Side-chain swaps in a minibinder against chorismate mutase

An arginine projects from a helix of the target, bacterial chorismate mutase, just ahead of a stretch rich in alanine, glycine and isoleucine. An 88-residue helical minibinder is modelled against this surface. All structures and binding outcomes here are computed rather than measured.

Target sequence: MDVPGSASLQEVRDRIDRLDMQIVRLLAERFAYARQAAAFKATAAQVPAPERAERVIRSVRQMAAENGAPPDAVEQVYRALIGAMIAIELQLHKKPSNP

Starting binder: SEDEEAIREVLRQLLYDLRRMLENVDNESRFKAYIIQALAMVRIFPGIEDDPVMRRQLRILRRSMRDYDPESIRRFLRRFIRIVEERL

Structure prediction before any mutation:
Amino acid sequence: MDVPGSASLQEVRDRIDRLDMQIVRLLAERFAYARQAAAFKATAAQVPAPERAERVIRSVRQMAAENGAPPDAVEQVYRALIGAMIAIELQLHKKPSNP
Amino acid sequence: SEDEEAIREVLRQLLYDLRRMLENVDNESRFKAYIIQALAMVRIFPGIEDDPVMRRQLRILRRSMRDYDPESIRRFLRRFIRIVEERL
């Protein structure tokens, strides 16, 4: 993917900072939907979905290629995201402690 | 209990990831992708590293990303897989 040219390293960093704000907003929304998905899963055994995860990875690798981003790097980011989502959803299935 | 069920499911997912690592050990990028997935999960889900055997195996797994040697990693992964299986 080509982006507008930058006049300085500081301008590059400022542009990346703005993108990071957008990325974090999208991640927050994605985590909110993961919380909703956990509510539909009756048991902890339903939380890991390896076939679904592999479909997501194939899709994001394809999207990366289409947008000129490196598919291997995008996969590594999504692998961390998937691991985090499994852990978060499984914690939601643990009984809350209320002493 | 729900806590025991959740821990068991973390171990089942870790076992799946370890098997994928073993299948892909000769493809460094795909091997590392599954390590990243497993380590993200066990870092965020508490309690797995309270077991000193698991803690030691996970430390070795982290080092394999830096010190990539497929023959050594294959032997390690076969052992780690058995350790996880014994806990299920």
């Amino acid at each position: 993917m080509d982006v507008p040219g930058s006049a300085s390293l500081q301008e590059v960093r400022d542009r990346i900072d703005r993108l990071d704000m957008q990325i974090v907003r999208l991640l927050a929304e994605r985590f909110a939907y993961a919380r909703q998905a956990a509510a539909f899963k009756a048991t902890a055994a339903q939380v890991p979905a390896p076939e679904r995860a592999e479909r997501v990875i194939r899709s994001v690798r394809q999207m990366a290629a289409e947008n000129g981003a490196p598919p291997d790097a995008v996969e590594q980011v999504y692998r961390a995201l998937i691991g985090a989502m499994i852990a978060i959803e499984l914690q939601l299935h643990k009984k809350p402690s209320n002493p | 209990s729900e806590d025991e069920e959740a821990i068991r499911e973390v171990l089942r997912q870790l076992l799946y990831d370890l098997r994928r690592m073993l299948e892909n050990v000769d493809n460094e990028s795909r091997f590392k992708a599954y390590i990243i997935q497993a380590l993200a999960m066990v870092r965020i889900f508490p309690g797995i590293e309270d077991d000193p055997v698991m803690r030691r195996q996970l430390r070795i797994l982290r080092r394999s990303m830096r010190d990539y040697d497929p023959e050594s990693i294959r032997r390690f992964l076969r052992r780690f897989i058995r350790i996880v299986e014994e806990r299920l």

The binder's second helix runs past that arginine, target Arg79, while its first reaches target Ala44, Pro48 and Leu90. Every swap is made in the binder, and each candidate is compared with the working design, the best so far.

(1) It is glutamate 5 to arginine with arginine 30 to lysine whose predicted consequences are reported here: binding holds. Position 5, in the first helix, loosens its hold on target Ala44. Lys30, in the second, gains a salt bridge to target Glu75 but lies near the like charges of target Arg61 and Arg79. These effects may cancel, and neither swap is kept.

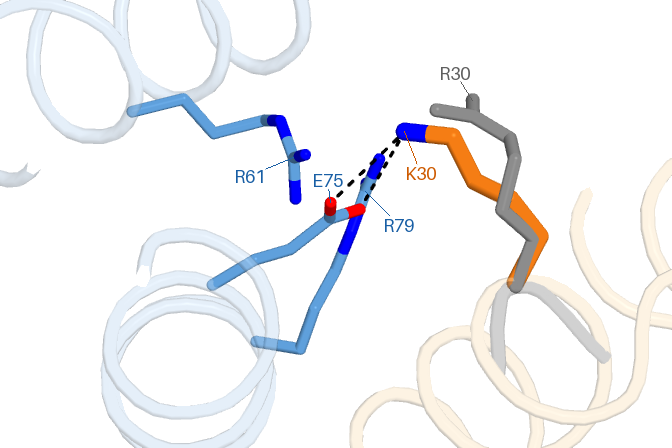
Arginine 30 to lysine near target Arg61, Glu75 and Arg79, with the old side chain gray, the new one orange and target residues blue. The close-ups each come from a single predicted structure, whose polar contacts are dashed; the text follows the consensus of the predictions, so the two can differ.

(2) Following glutamate 9 to alanine and glutamine 37 to methionine, predicted binding is greatly reduced. The short Ala9, in the first helix, no longer reaches target Ala45. Met37, in the second, still rests against target Arg79 and Ile82 but loses glutamine's hydrogen bond to the arginine. Either loss could be responsible.

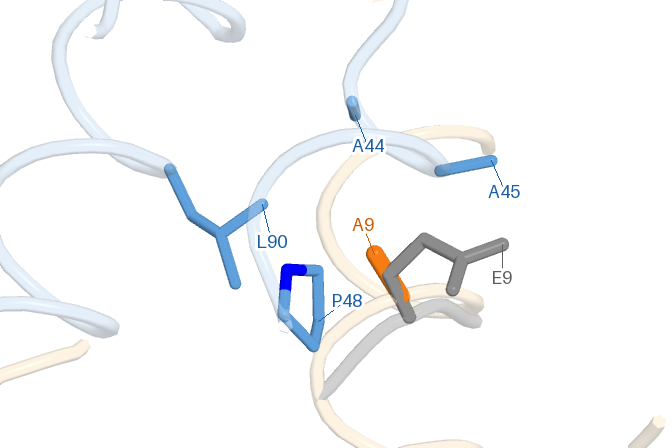
Glutamate 9 to alanine beside target Ala44, Ala45, Pro48 and Leu90.

(3) With valine 10 to alanine and alanine 33 to valine installed, the design is predicted to be a far inferior binder. No reliable binding mode emerges. Val10 only grazes target Leu90, whereas Ala33, in the second helix, nestles against target Glu75 and Arg79, where a branched side chain may not fit.

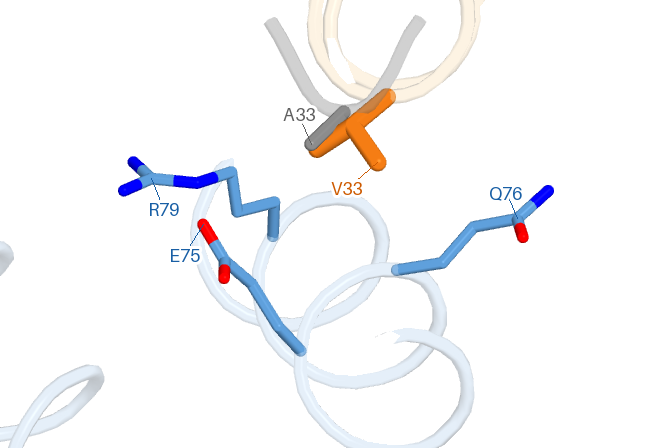
Alanine 33 to valine beside target Glu75, Gln76 and Arg79.

(4) For glutamate 2 to asparagine with alanine 33 to glutamate, computed binding worsens sharply. Again the complex has no dependable arrangement. Glu2 lies at the fringe of the interface, so suspicion falls on position 33, where glutamate adds bulk and a like charge beside target Glu75.

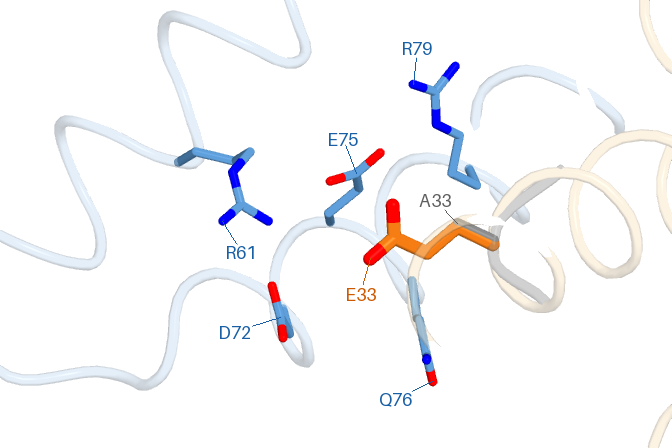
Alanine 33 to glutamate, overlaid on the earlier design's pose, among target Asp72, Glu75, Gln76 and Arg79.

(5) Following glutamate 2 to isoleucine and alanine 33 to glutamine, modelled binding is much reduced. Ile2 makes no lasting contact, while Gln33 hydrogen-bonds to the backbone of target Asp72 and Gln76. These added bonds do not explain the decline; perhaps the longer side chain hinders close seating of the helix.

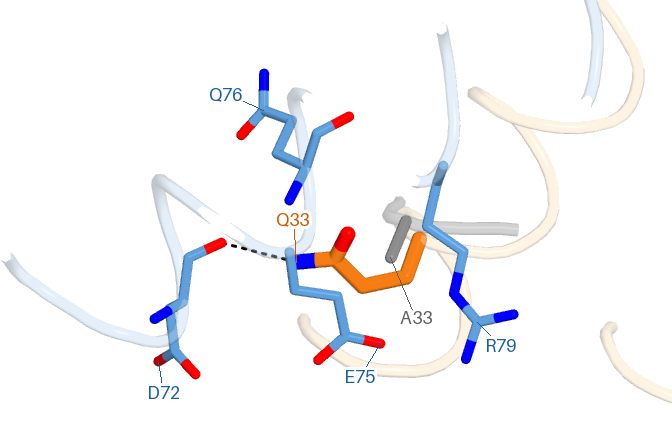
Alanine 33 to glutamine beside target Asp72, Glu75, Gln76 and Arg79.

(6) With glutamine 13 to isoleucine and alanine 33 to tryptophan installed, the prediction is a far inferior binder. Its placement is uncertain. Gln13, in the first helix, had rested on target Pro48 and Ile86, a plausible setting for isoleucine, so fitting tryptophan into an alanine's space seems the likelier difficulty.

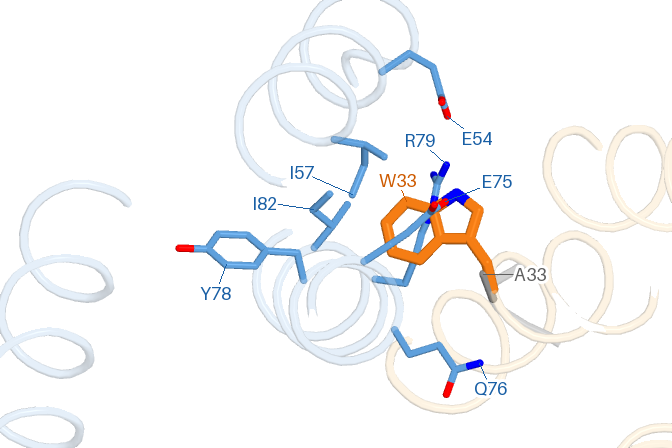
Alanine 33 to tryptophan, overlaid on the earlier design's pose, near target Glu75, Tyr78 and Arg79.

(7) For glutamate 5 to lysine, tyrosine 16 to asparagine, alanine 33 to asparagine and methionine 41 to glutamine, predicted binding worsens severely. No trustworthy complex forms. The swaps remove the ring lying on target Pro50, enlarge position 33 again, and make polar a side chain that covered target Gly83, Ile86 and Ala87. Blame cannot be apportioned, and the starting binder remains the working design.

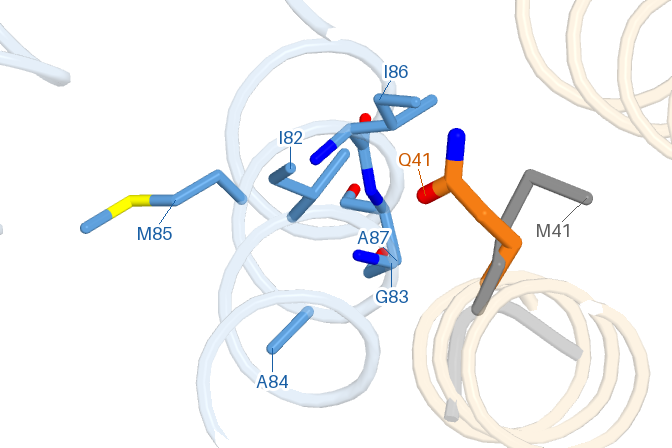
Methionine 41 to glutamine, overlaid on the earlier design's pose, near target Gly83, Ile86 and Ala87.

(8) Following glutamine 13 to histidine and glutamine 37 to glutamate, predicted binding is enhanced. His13 keeps the contacts with target Pro48 and Ile86. Glu37 has much the shape of glutamine but turns its hydrogen bond with target Arg79 into a salt bridge, a plausible source of the gain. Binder Tyr16 also acquires a hydrogen bond to target Glu54, while binder Met41 leaves target Ala87. Both swaps enter the working design.

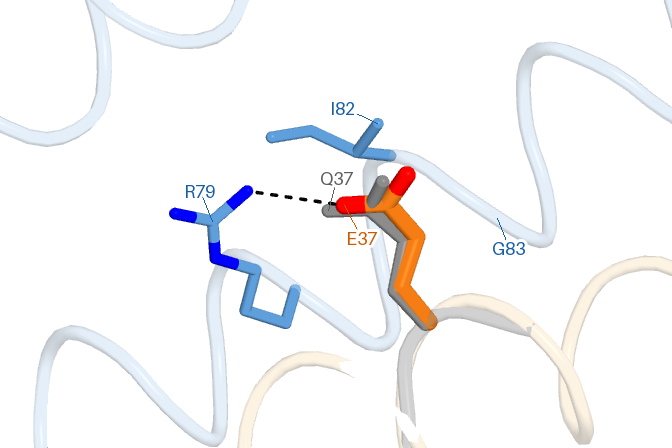
Glutamine 37 to glutamate beside target Arg79, Ile82 and Gly83.

(9) With alanine 6 to valine and glutamate 9 to threonine installed, the design is expected to be a superior binder. Val6 extends its reach from target Lys94 to Leu90 and His93. Thr9 retains target Ala44, Ala45 and Leu90 and adds Pro48. Compact, branched side chains appear to fill this largely nonpolar patch well, and both are carried forward.

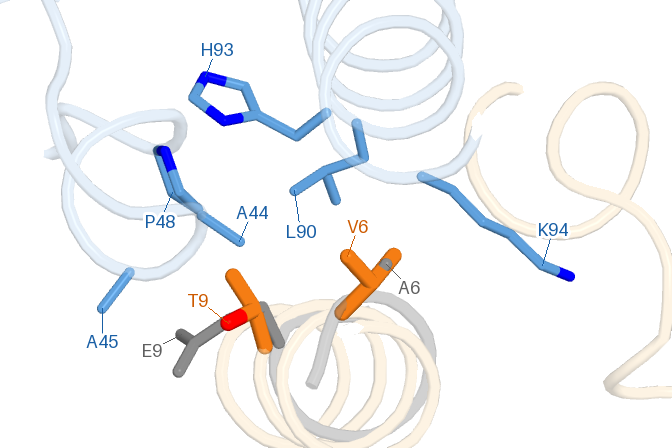
Glutamate 9 to threonine and alanine 6 to valine beside target Ala44, Ala45, Pro48, Leu90, His93 and Lys94.

(10) For arginine 20 to lysine, alanine 40 to valine, arginine 43 to glycine and isoleucine 44 to alanine, computed binding improves. In the second helix, Val40 adds target Ala84 to its contacts with Ala80 and Gly83. Binder Ala44 gives up target Ala84 and Ala87 but keeps its backbone hydrogen bond to target Gln91. Lys20 merely brushes target Glu54, and Gly43 has no stable partner.

Shifting bulk from position 44 to 40 may reseat the helix, since binder Ser29 trades its hydrogen bond with target Asp72 for a backbone one with Gln76. No swap is isolated, and all four join the working design.

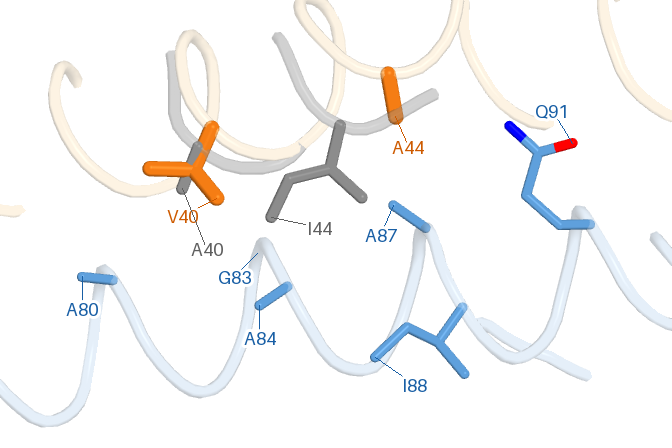
Alanine 40 to valine and isoleucine 44 to alanine facing target Ala80, Gly83, Ala84, Ala87 and Gln91.

(11) Following valine 10 to alanine, tyrosine 34 to glutamate, isoleucine 36 to leucine and phenylalanine 45 to methionine, predicted binding is greatly reduced. Tyr34, in the second helix, hydrogen-bonded to both target Glu54 and Arg79; glutamate pairs with the arginine but puts a like charge near Glu54. Leu36 loses target Ala80, and Met45, in the following loop, loses target Gln91. Position 10 stays marginal.

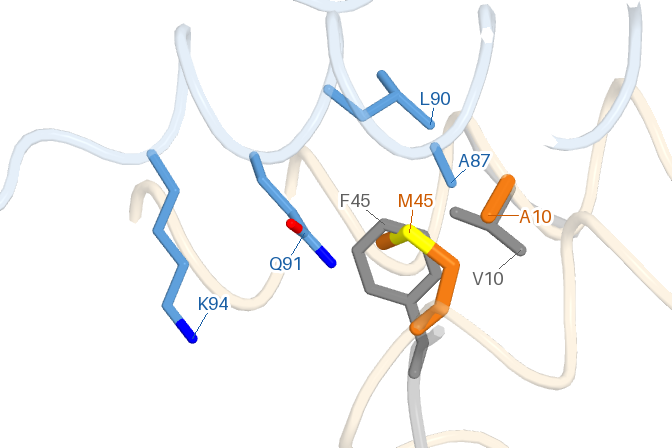
Phenylalanine 45 to methionine and valine 10 to alanine near target Ala87, Leu90, Gln91 and Lys94.

(12) With glutamate 2 to aspartate, threonine 9 to glutamate, histidine 13 to alanine and tyrosine 16 to serine installed, the model indicates a far inferior binder. Glu9 loses target Pro48 and Leu90, and Ala13 loses target Ile86. Ser16 scarcely reaches target Pro50 and forfeits the bond to Glu54. Thinner coverage along the first helix probably accounts for the drop.

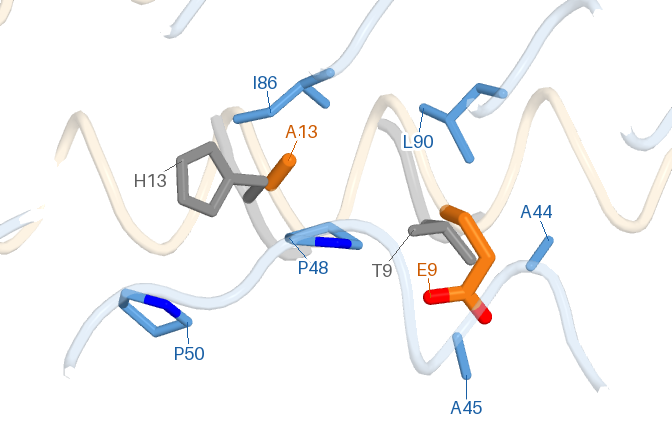
Threonine 9 to glutamate and histidine 13 to alanine near target Ala44, Pro48, Ile86 and Leu90.

(13) For tyrosine 16 to phenylalanine with glutamate 37 to arginine, predicted binding worsens sharply. The binder finds no convincing position. Phe16 lacks the hydroxyl that bonded to target Glu54, and Arg37 replaces the salt-bridge partner of target Arg79 with a positive charge, making repulsion a likely contributor.

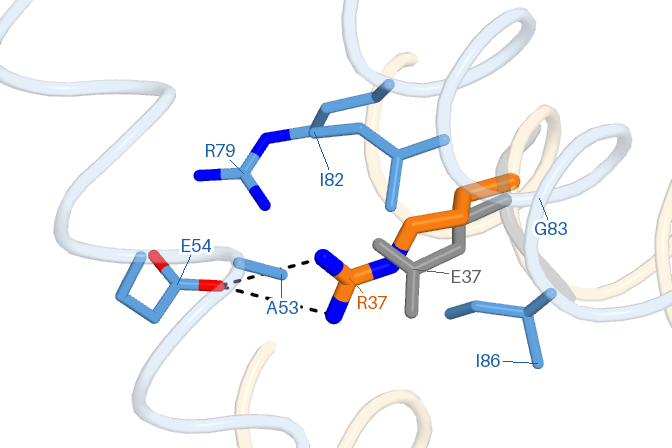
Glutamate 37 to arginine near target Glu54, Arg79 and Ile82.

(14) Following valine 6 to tyrosine, arginine 12 to histidine, histidine 13 to tyrosine and tyrosine 34 to arginine, modelled binding is much reduced. Tyr6 bonds to the backbone of target His93 and Lys94, Tyr13 adds target Pro50, and His12 slips away from target Ala45. Arg34 pairs with target Glu54 but brings a like charge near Arg79, and binder Tyr16 loses its bond to Glu54. As in candidate 11, a charge at 34 seems to suit one neighbor at the other's expense.

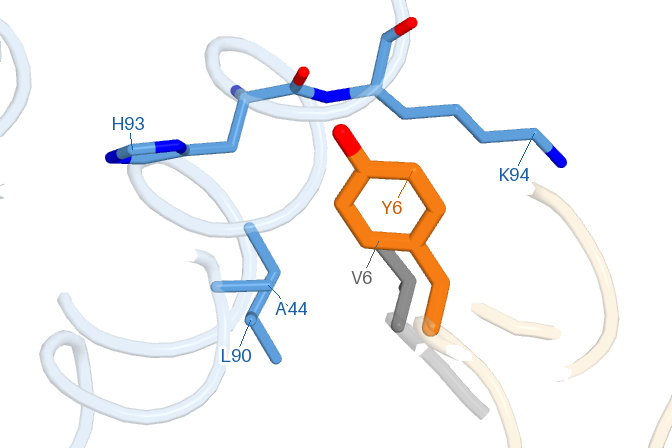
Valine 6 to tyrosine near target Ala44, Leu90, His93 and Lys94.

(15) With glutamate 2 to aspartate and glycine 47 to glutamate installed, the design is predicted to be an equivalent binder. Asp2 remains peripheral. Glu47, in the third helix, forms a salt bridge with target Lys94, but such pairs may be worth little at an interface's edge. Neither swap is kept.

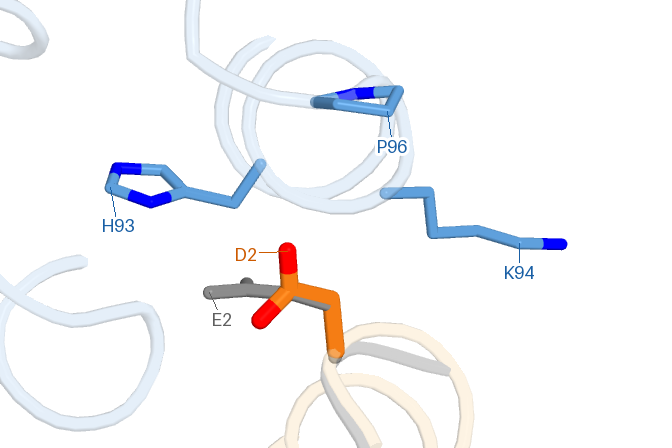
Glutamate 2 to aspartate near target His93, Lys94 and Pro96.

(16) For glutamate 37 to methionine with phenylalanine 45 to valine, computed binding worsens greatly. Met37 preserves packing but forfeits the salt bridge to target Arg79, echoing the polar contact lost in candidate 2. Val45 retains target Ala87 but falls short of Leu90 and Gln91, which the ring covered. Both losses may matter.

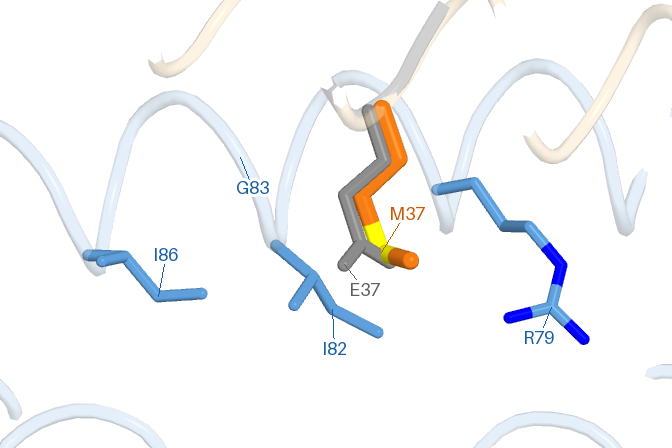
Glutamate 37 to methionine beside target Arg79, Ile82, Gly83 and Ile86.

(17) Following glutamate 2 to aspartate, valine 6 to isoleucine, threonine 9 to isoleucine and histidine 13 to glutamine, predicted binding is essentially unaltered. Asp2 has no lasting contact, and Ile6 moves from target Lys94 to Leu90. Ile9 and Gln13 keep their predecessors' partners, suggesting that shape matters more here than exact identity. The working design stands.

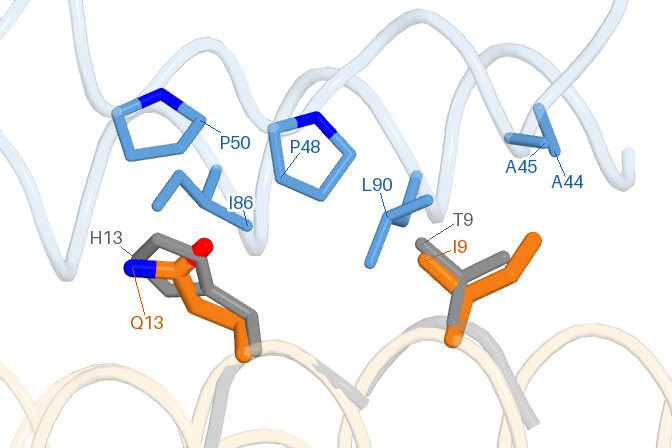
Threonine 9 to isoleucine and histidine 13 to glutamine near target Ala44, Pro48, Ile86 and Leu90.

The best design overall is candidate 10, which also carries the swaps of candidates 8 and 9. Its interface is confidently modelled, and it is predicted to bind far better than the starting binder.

Final binder: SEDEEVIRTVLRHLLYDLRKMLENVDNESRFKAYIIEALVMVGAFPGIEDDPVMRRQLRILRRSMRDYDPESIRRFLRRFIRIVEERL

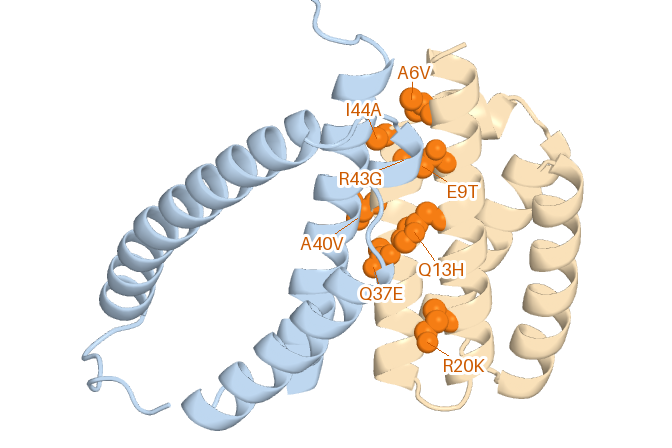
The final complex, with the target pale blue, the binder pale orange and side chains that differ from the start as orange spheres.

Because swaps came in groups, individual preferences remain inferences. Around target Arg79, the predictions favor glutamate at binder position 37, a neutral tyrosine at 34 that also reaches target Glu54, and alanine at 33. Over the small target residues from Ala80 to Ala87, they favor nonpolar Ile36, Val40 and Met41 in the binder, with alanine at 44 and phenylalanine at 45 to cover target Leu90 and Gln91. The first helix does best with branched side chains at 6 and 9, histidine or glutamine at 13, and tyrosine at 16 for target Pro50 and Glu54.

The predictions argue against anything larger at binder position 33, either charge at 34, methionine or arginine at 37, and shrinking 13, 16 or 45. Extra bonds at the rim bring no evident benefit.